A protein surface that mixes exposed hydrophobic side chains with charged residues and open backbone groups poses a double problem: a binder must cover the nonpolar parts without leaving buried polar groups unpaired. The surface here belongs to an ImmA/IrrE family metallo-endopeptidase from Lacticaseibacillus, and the binder is a 65-residue helical miniprotein. All structures and outcomes are computational predictions, not laboratory measurements.

Target sequence: MNDYLTQVLNYAFEHGIGVECSNDFCSDTPCASNPDARRIVINMNFHDQAQLPLQAAHEVGHILNRHSGFMYMFTLLKQGQEAEANRTAFHILVPMFFADTEAEDANSQAFMDAFHVPEPLVGMAETEIREYYNQSSKY

Starting binder sequence: MKKLTEKQVKSLVKMMKLLLPDPDEMTKKEAIKAVVSNIEGKGMPPYMDDDVVEQILKYIEKNYN

In silico complex, binder last:
């Protein structure tokens, strides 16, 4: 299991979120969540294994933002509830990736490469990286 | 949009089923509600255009009560 995926799933458990991991899916079936039940399902057979931590964090984001609904699947939409889920996903992943990296050594492209961040979301990810270091560098 | 294979449709329906607190209890009504809720939400999954939705609904009609 990807080390970052493990960290995201541990984060989910710490927040009372139920997790089901299964490899009994097609390789193109996205991860999904049921916020009403506080439950996520991770496709361990997904073709882009490096992106799984982002998909998992996105689904956790739907639950943490208390989105109402039976089912959400990972999408690239930049507006509404999907934007909130994506922003929360980066709020989770950025500290995990940059925990031991000084601001002067931080490389946002390395983050994008590690998680296969889709191009439409790169701007949001860059904003979250900048905010992370602004808060850290002040103190 | 691409036409999904029967295996891909089954995989999507299995994902929907595992999202339930009790997956063995998914009914036709709950499965249809899940599809409708996803369409009526603020986002569409990459594989949930009109053709995918129709394939999923046909599978549900055949396989659930």
């Amino acid at each position: 299991m990807n080390d970052y995926l493990t960290q995201v799933l541990n984060y989910a458990f710490e927040h009372g979120i139920g997790v089901e991991c299964s490899n009994d899916f097609c390789s193109d079936t996205p991860c999904a969540s049921n916020p009403d039940a506080r439950r996520i399902v991770i496709n361990m057979n997904f073709h882009d294994q490096a992106q799984l931590p982002l998909q998992a964090a996105h689904e956790v984001g739907h639950i943490l933002n208390r989105h109402s609904g039976f089912m959400y699947m990972f999408t690239l939409l930049k507006q509404g509830q999907e934007a909130e889920a994506n922003r929360t996903a980066f709020h989770i992943l950025v500290p995990m990736f940059f925990a031991d990296t000084e601001a002067e050594d931080a490389n946002s492209q390395a983050f994008m490469d590690a998680f296969h961040v889709p191009e439409p979301l790169v701007g949001m990810a860059e904003t979250e990286i900048r905010e992370y270091y602004n808060q850290s560098s002040k103190y | 949009m691409k036409k999904l294979t029967e295996k891909q449709v089954k995989s999507l329906v299995k994902m929907m089923k595992l999202l339930l607190p009790d997956p063995d209890e998914m009914t036709k009504k709950e499965a249809i509600k899940a599809v409708v809720s996803n369409i009526e939400g603020k986002g569409m999954p990459p594989y949930m255009d009109d053709d995918v939705v129709e394939q999923i609904l046909k599978y549900i009609e055949k396989n659930y009560n």

Initially, Met15, Leu18 and Leu19 of binder helix 1 cover a patch around target Phe25, Ala32 and Val41. Each trial mutates the template, meaning the best design so far, and mutations are carried forward only when they improve on it.

Trial 1 puts lysine in place of Pro45, and the predicted affinity comes out ahead of the template's. This loop position gives up packing against target Met73 without finding a steady partner, but binder Val35 and Asn38 now reach target Phe70, and binder Met44 reaches target Tyr72. Removing proline's backbone constraint may let these residues settle. The mutation is retained.

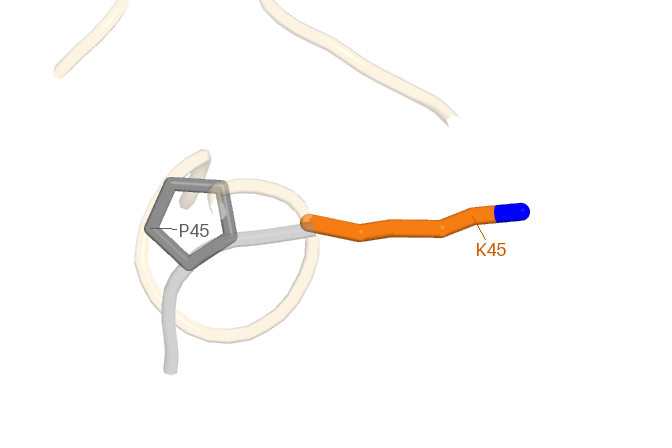
Lysine (orange) in place of Pro45 (gray), with the old binder overlaid on the new pose and no target residue (blue in other close-ups) near enough to draw. These views use one predicted model apiece and draw its polar contacts as dashes; the description keeps to bonds found in a majority of the models.

In trial 2, with glycine in place of Leu12, the binder is predicted to bind worse. Helix 1 loses its contact with target Met73 at this position. Glycine offers no side chain for packing and tends to destabilize helices, and either effect could contribute.

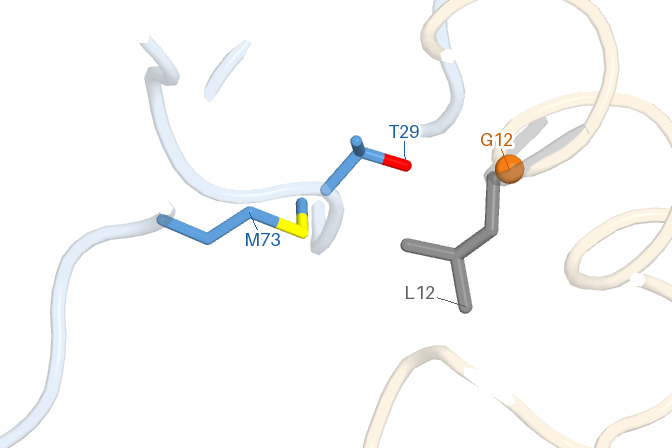
Glycine in place of Leu12, beside target Thr29 and Met73.

In trial 3, phenylalanine in place of both Gln8 and Leu19, with serine in place of Val35, appears strongly unfavorable to predicted binding. No reliable pose emerges. In the template, Gln8 hydrogen-bonds to target Asp28, Val35 touches target Phe70, and Leu19 nestles against target Ala32, Ser33, Asn34 and Val41. A rigid ring may fit that last site poorly, although no mutation is tested alone.

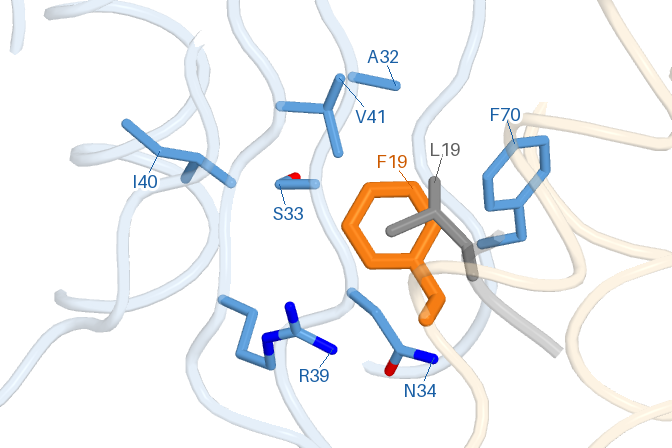
Phenylalanine in place of Leu19, near target Ala32, Ser33, Asn34 and Val41.

Trial 4 puts leucine in place of Met16, glutamate in place of Leu20 and asparagine in place of Pro21, and the computed affinity falls behind the template's. The pose shifts, and binder positions 16 and 20, around the end of helix 1, both release target Phe70. Poorer nonpolar cover for that ring is a plausible cause.

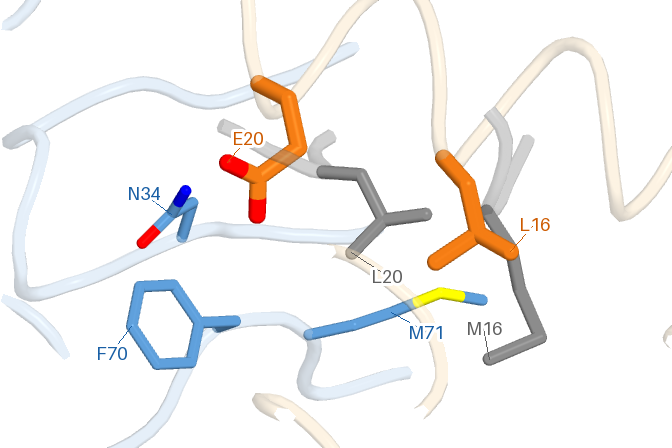
Leucine in place of Met16 and glutamate in place of Leu20, with target Asn34, Phe70 and Met71.

With methionine in place of Asn38 in trial 5, the binder is expected to bind about as well as before. This helix 2 position still packs against target Met71 but loses a hydrogen bond to its backbone, along with contact with target Phe70. Gains elsewhere, including a salt bridge from binder Lys14 to target Asp24, may compensate.

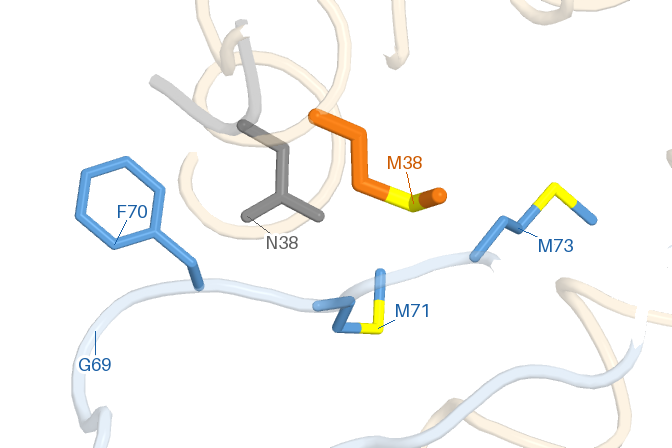
Methionine in place of Asn38, near target Gly69, Phe70, Met71 and Met73.

In trial 6, leucine in place of Met16, lysine in place of Asn38 and glutamate in place of Gly43 together seem unfavorable to modelled binding. The pose shifts, binder Lys38 only grazes target residues 70 to 72, and binder positions 15 and 16 lose target Met71. The new charges may suit this largely hydrophobic loop poorly.

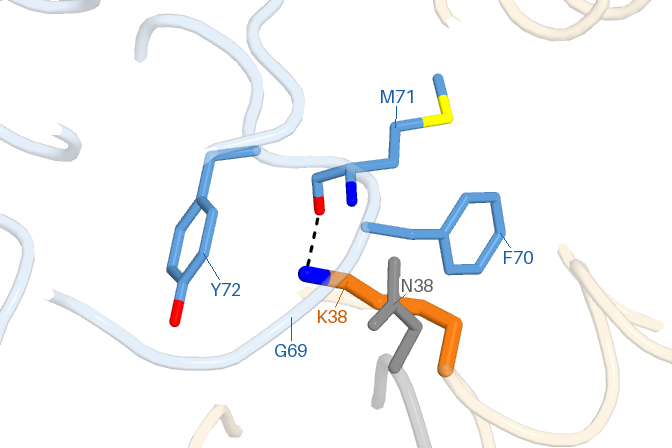
Lysine in place of Asn38, alongside target Gly69 through Tyr72.

Trial 7 puts phenylalanine in place of Met15, leucine in place of Pro21 and proline in place of Tyr47, and the predicted affinity comes out far behind. The variant has no dependable pose. The template's flexible Met15 fits among target Phe25, Ala32, Val41 and Met71, where a ring might clash, while its Tyr47 hydrogen-bonds to the backbone of target Phe74. Disruption at either site could matter.

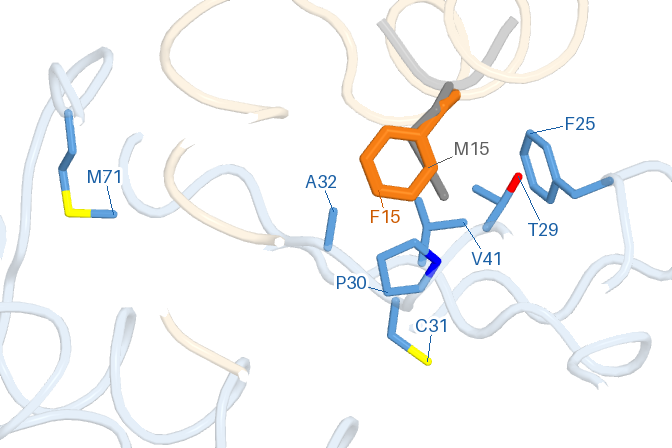
Phenylalanine in place of Met15, among target Phe25, Ala32, Val41 and Met71.

In trial 8, with glutamate in place of Met15, tyrosine in place of Leu19 and serine in place of Tyr47, the binder is predicted to bind far worse. Again it cannot be placed with confidence. Burying a carboxylate and a bulky phenol around target Ala32 and Val41 is probably costly, though the loss of binder Tyr47 may also contribute.

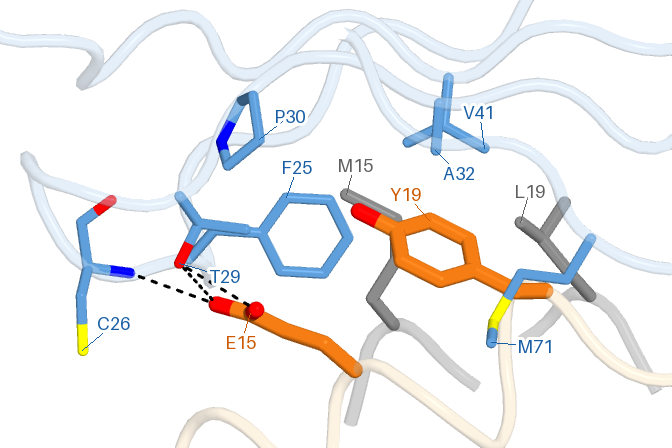
Tyrosine in place of Leu19 and glutamate in place of Met15, with target Phe25, Ala32, Val41 and Met71.

In trial 9, leucine in place of both Met16 and Met44, with asparagine in place of Gly41, seems largely inconsequential for predicted binding. Both leucines rest against target Met71 and Met73, preserving nonpolar contact, while binder Asn41 has no lasting partner. Leucine at position 16 is thus tolerated here, which suggests that the accompanying mutations matter in trials 4 and 6.

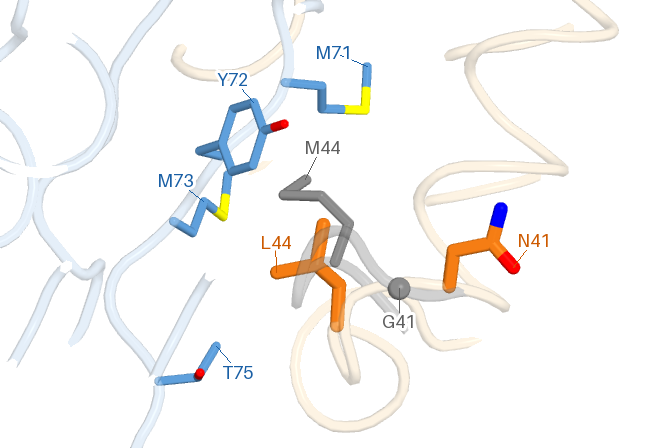
Leucine in place of Met44 and asparagine in place of Gly41, near target Met71, Tyr72, Met73 and Thr75.

Trial 10 puts serine in place of Lys42, and the computed affinity comes out roughly even with the template's. This helix 2 position keeps its contact with target Tyr72 and loses a hydrogen bond to the backbone of target Ser68. That bond may be dispensable, or offset by a new one from binder Asn38 to the backbone of target Phe70.

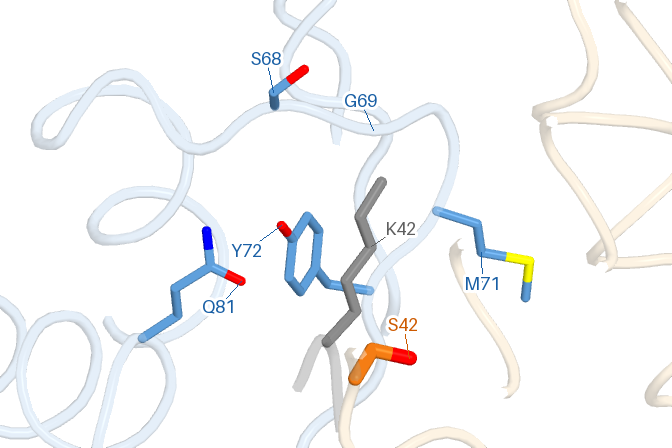
Serine in place of Lys42, near target Ser68, Gly69 and Tyr72.

With arginine in place of Leu19, glutamate in place of Lys42 and leucine in place of Gly43, the trial 11 binder is expected to bind about equally well. Its pose, however, is different: binder Arg19 forms a salt bridge with target Glu59, and binder Leu43 meets target Leu54, His58 and Pro118. The tie therefore does not show that the original Leu19 site accepts a charge.

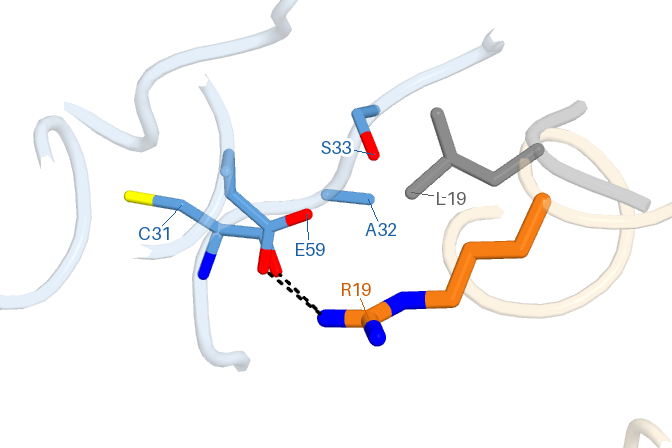
Arginine in place of Leu19, with the old binder overlaid on the new pose beside target Cys31, Ala32, Ser33 and Glu59.

In trial 12, glutamate in place of both Lys7 and Asp22, with glycine in place of Asn38, appears to matter little for modelled binding. Binder position 7 now only brushes target Cys26, position 22 remains unengaged, and position 38 loses its contacts. As in trial 5, Asn38 seems replaceable, perhaps because helix 1 gains contacts with target Asp24 and Phe25.

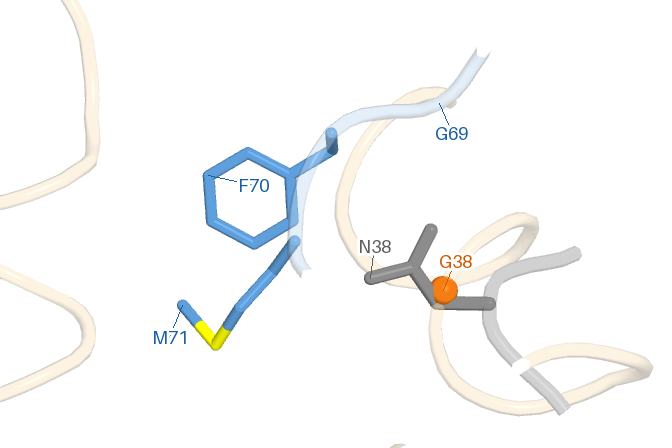
Glycine in place of Asn38, beside target Gly69, Phe70 and Met71.

Trial 13 puts valine in place of Lys17, aspartate in place of Met48 and lysine in place of Glu61, and the predicted affinity comes out ahead. These positions, in helix 1, a loop and helix 3, have no steady target contact before or after, so their own contacts do not explain the gain. Elsewhere, binder Lys14, Leu18 and Leu19 pick up target Asp24, Phe25 and Ile40, respectively, while some other contacts lapse. All three mutations enter the template.

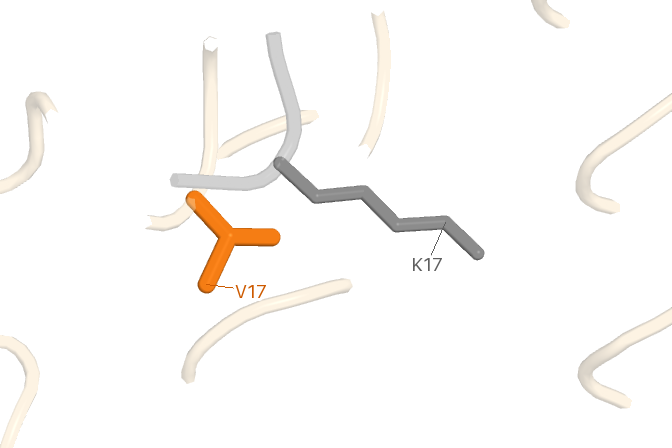
Valine in place of Lys17, with no target residue close enough to draw.

In trial 14, with phenylalanine in place of Leu18, tryptophan in place of Lys45 and histidine in place of Tyr47, the binder is predicted to bind worse. Binder Phe18 preserves the leucine's contacts. In the current template, however, Lys45 pairs its backbone with those of target Met71 and Met73, whereas tryptophan only skims them, and binder His47 scarcely reaches target Met73. Loosening of the binder loop is the likelier cause.

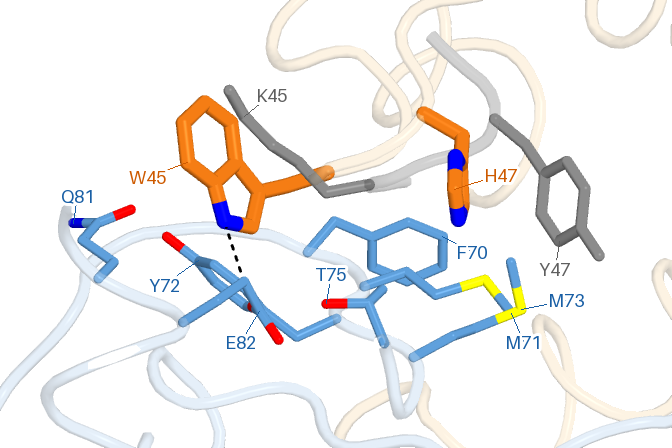
Tryptophan in place of Lys45 and histidine in place of Tyr47, near target Phe70 through Met73 and Gln81.

In trial 15, isoleucine in place of Met15, tyrosine in place of Met44 and tryptophan in place of Lys45 together seem highly unfavorable to computed binding. Binder Ile15 still meets target Phe25, Ala32 and Val41, but the pose shifts and binder positions 44 and 45 leave target residues 70 to 73. Two bulky rings may prevent the close approach that backbone pairing requires.

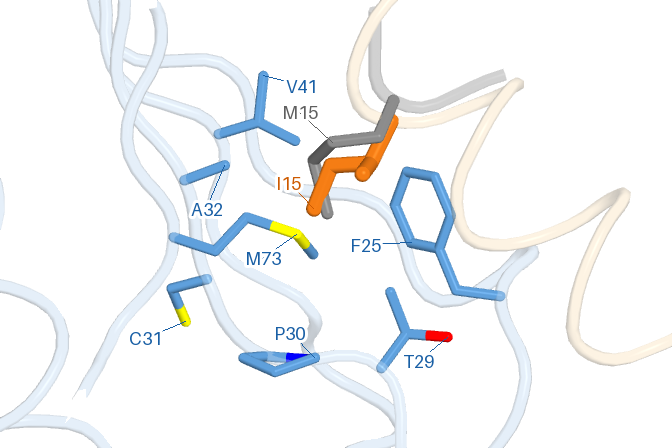
Isoleucine in place of Met15, among target Phe25, Thr29, Cys31, Ala32 and Val41.

Trial 16 puts tryptophan in place of Leu20, leucine in place of Pro23 and alanine in place of Pro46, and the predicted affinity falls far behind. Binder Trp20 touches target Asn34, but target Arg39 loses both a hydrogen bond to the backbone of binder position 20 and packing from binder position 23. Binder Lys45 also loses its backbone bond to target Met73. The prolines may help hold both binder loops in shape.

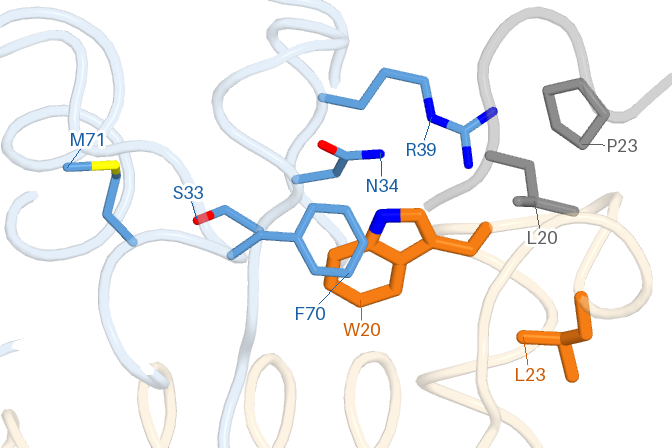
Tryptophan in place of Leu20 and leucine in place of Pro23, near target Asn34, Arg39 and Phe70.

In trial 17, with glutamate in place of Lys10, alanine in place of Met16 and proline in place of Asp50, the binder is expected to bind better. Only position 16 steadily contacts the target, exchanging target Met71 for Phe70 and hydrogen-bonding through its own backbone to target Tyr72. Binder Leu12 also engages that tyrosine. The small alanine may make room for the ring, although its contribution is not isolated. All three mutations are retained.

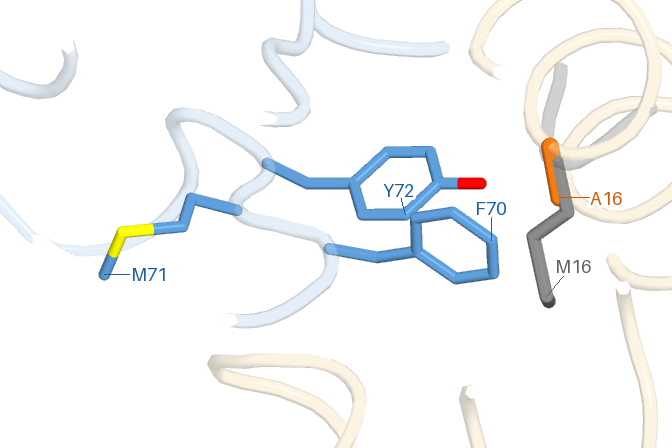
Alanine in place of Met16, beside target Phe70, Met71 and Tyr72.

The best design combines the mutations of trials 1, 13 and 17. It has a confidently modelled interface and is predicted to bind far better than the starting binder.

Final binder sequence: MKKLTEKQVESLVKMAVLLLPDPDEMTKKEAIKAVVSNIEGKGMKPYDDPDVVEQILKYIKKNYN

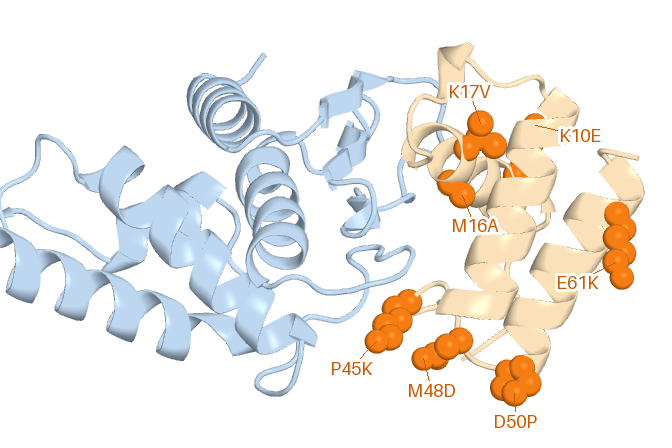
The final complex, with the target in pale blue, the binder in pale orange and side chains that differ from the start as orange spheres.

The predictions favor a binder that grips this target in two places. On helix 1, they favor aliphatic or flexible nonpolar side chains at positions 15, 18 and 19, over target Phe25, Ala32 and Val41. Leucine at 12 and, in the best design, alanine at 16 meet target Tyr72 and Phe70. Along the polar rim, binder Gln8, Ser11 and Lys14 pair with target Asp28, Thr29 and Asp24.

The second grip is the binder loop spanning positions 43 to 47, where Gly43 and Lys45 pair backbone to backbone with the target, and binder Met44, Pro46 and Tyr47 gather around target Tyr72. Lysine is favored over proline at 45, while positions 38 and 42 tolerate some substitution. The predictions disfavor glycine at 12 and, on the evidence of combined mutations only, aromatic residues at 15, 19, 20, 44 or 45, glutamate at 15 or 20, and removal of the prolines at 23 and 46.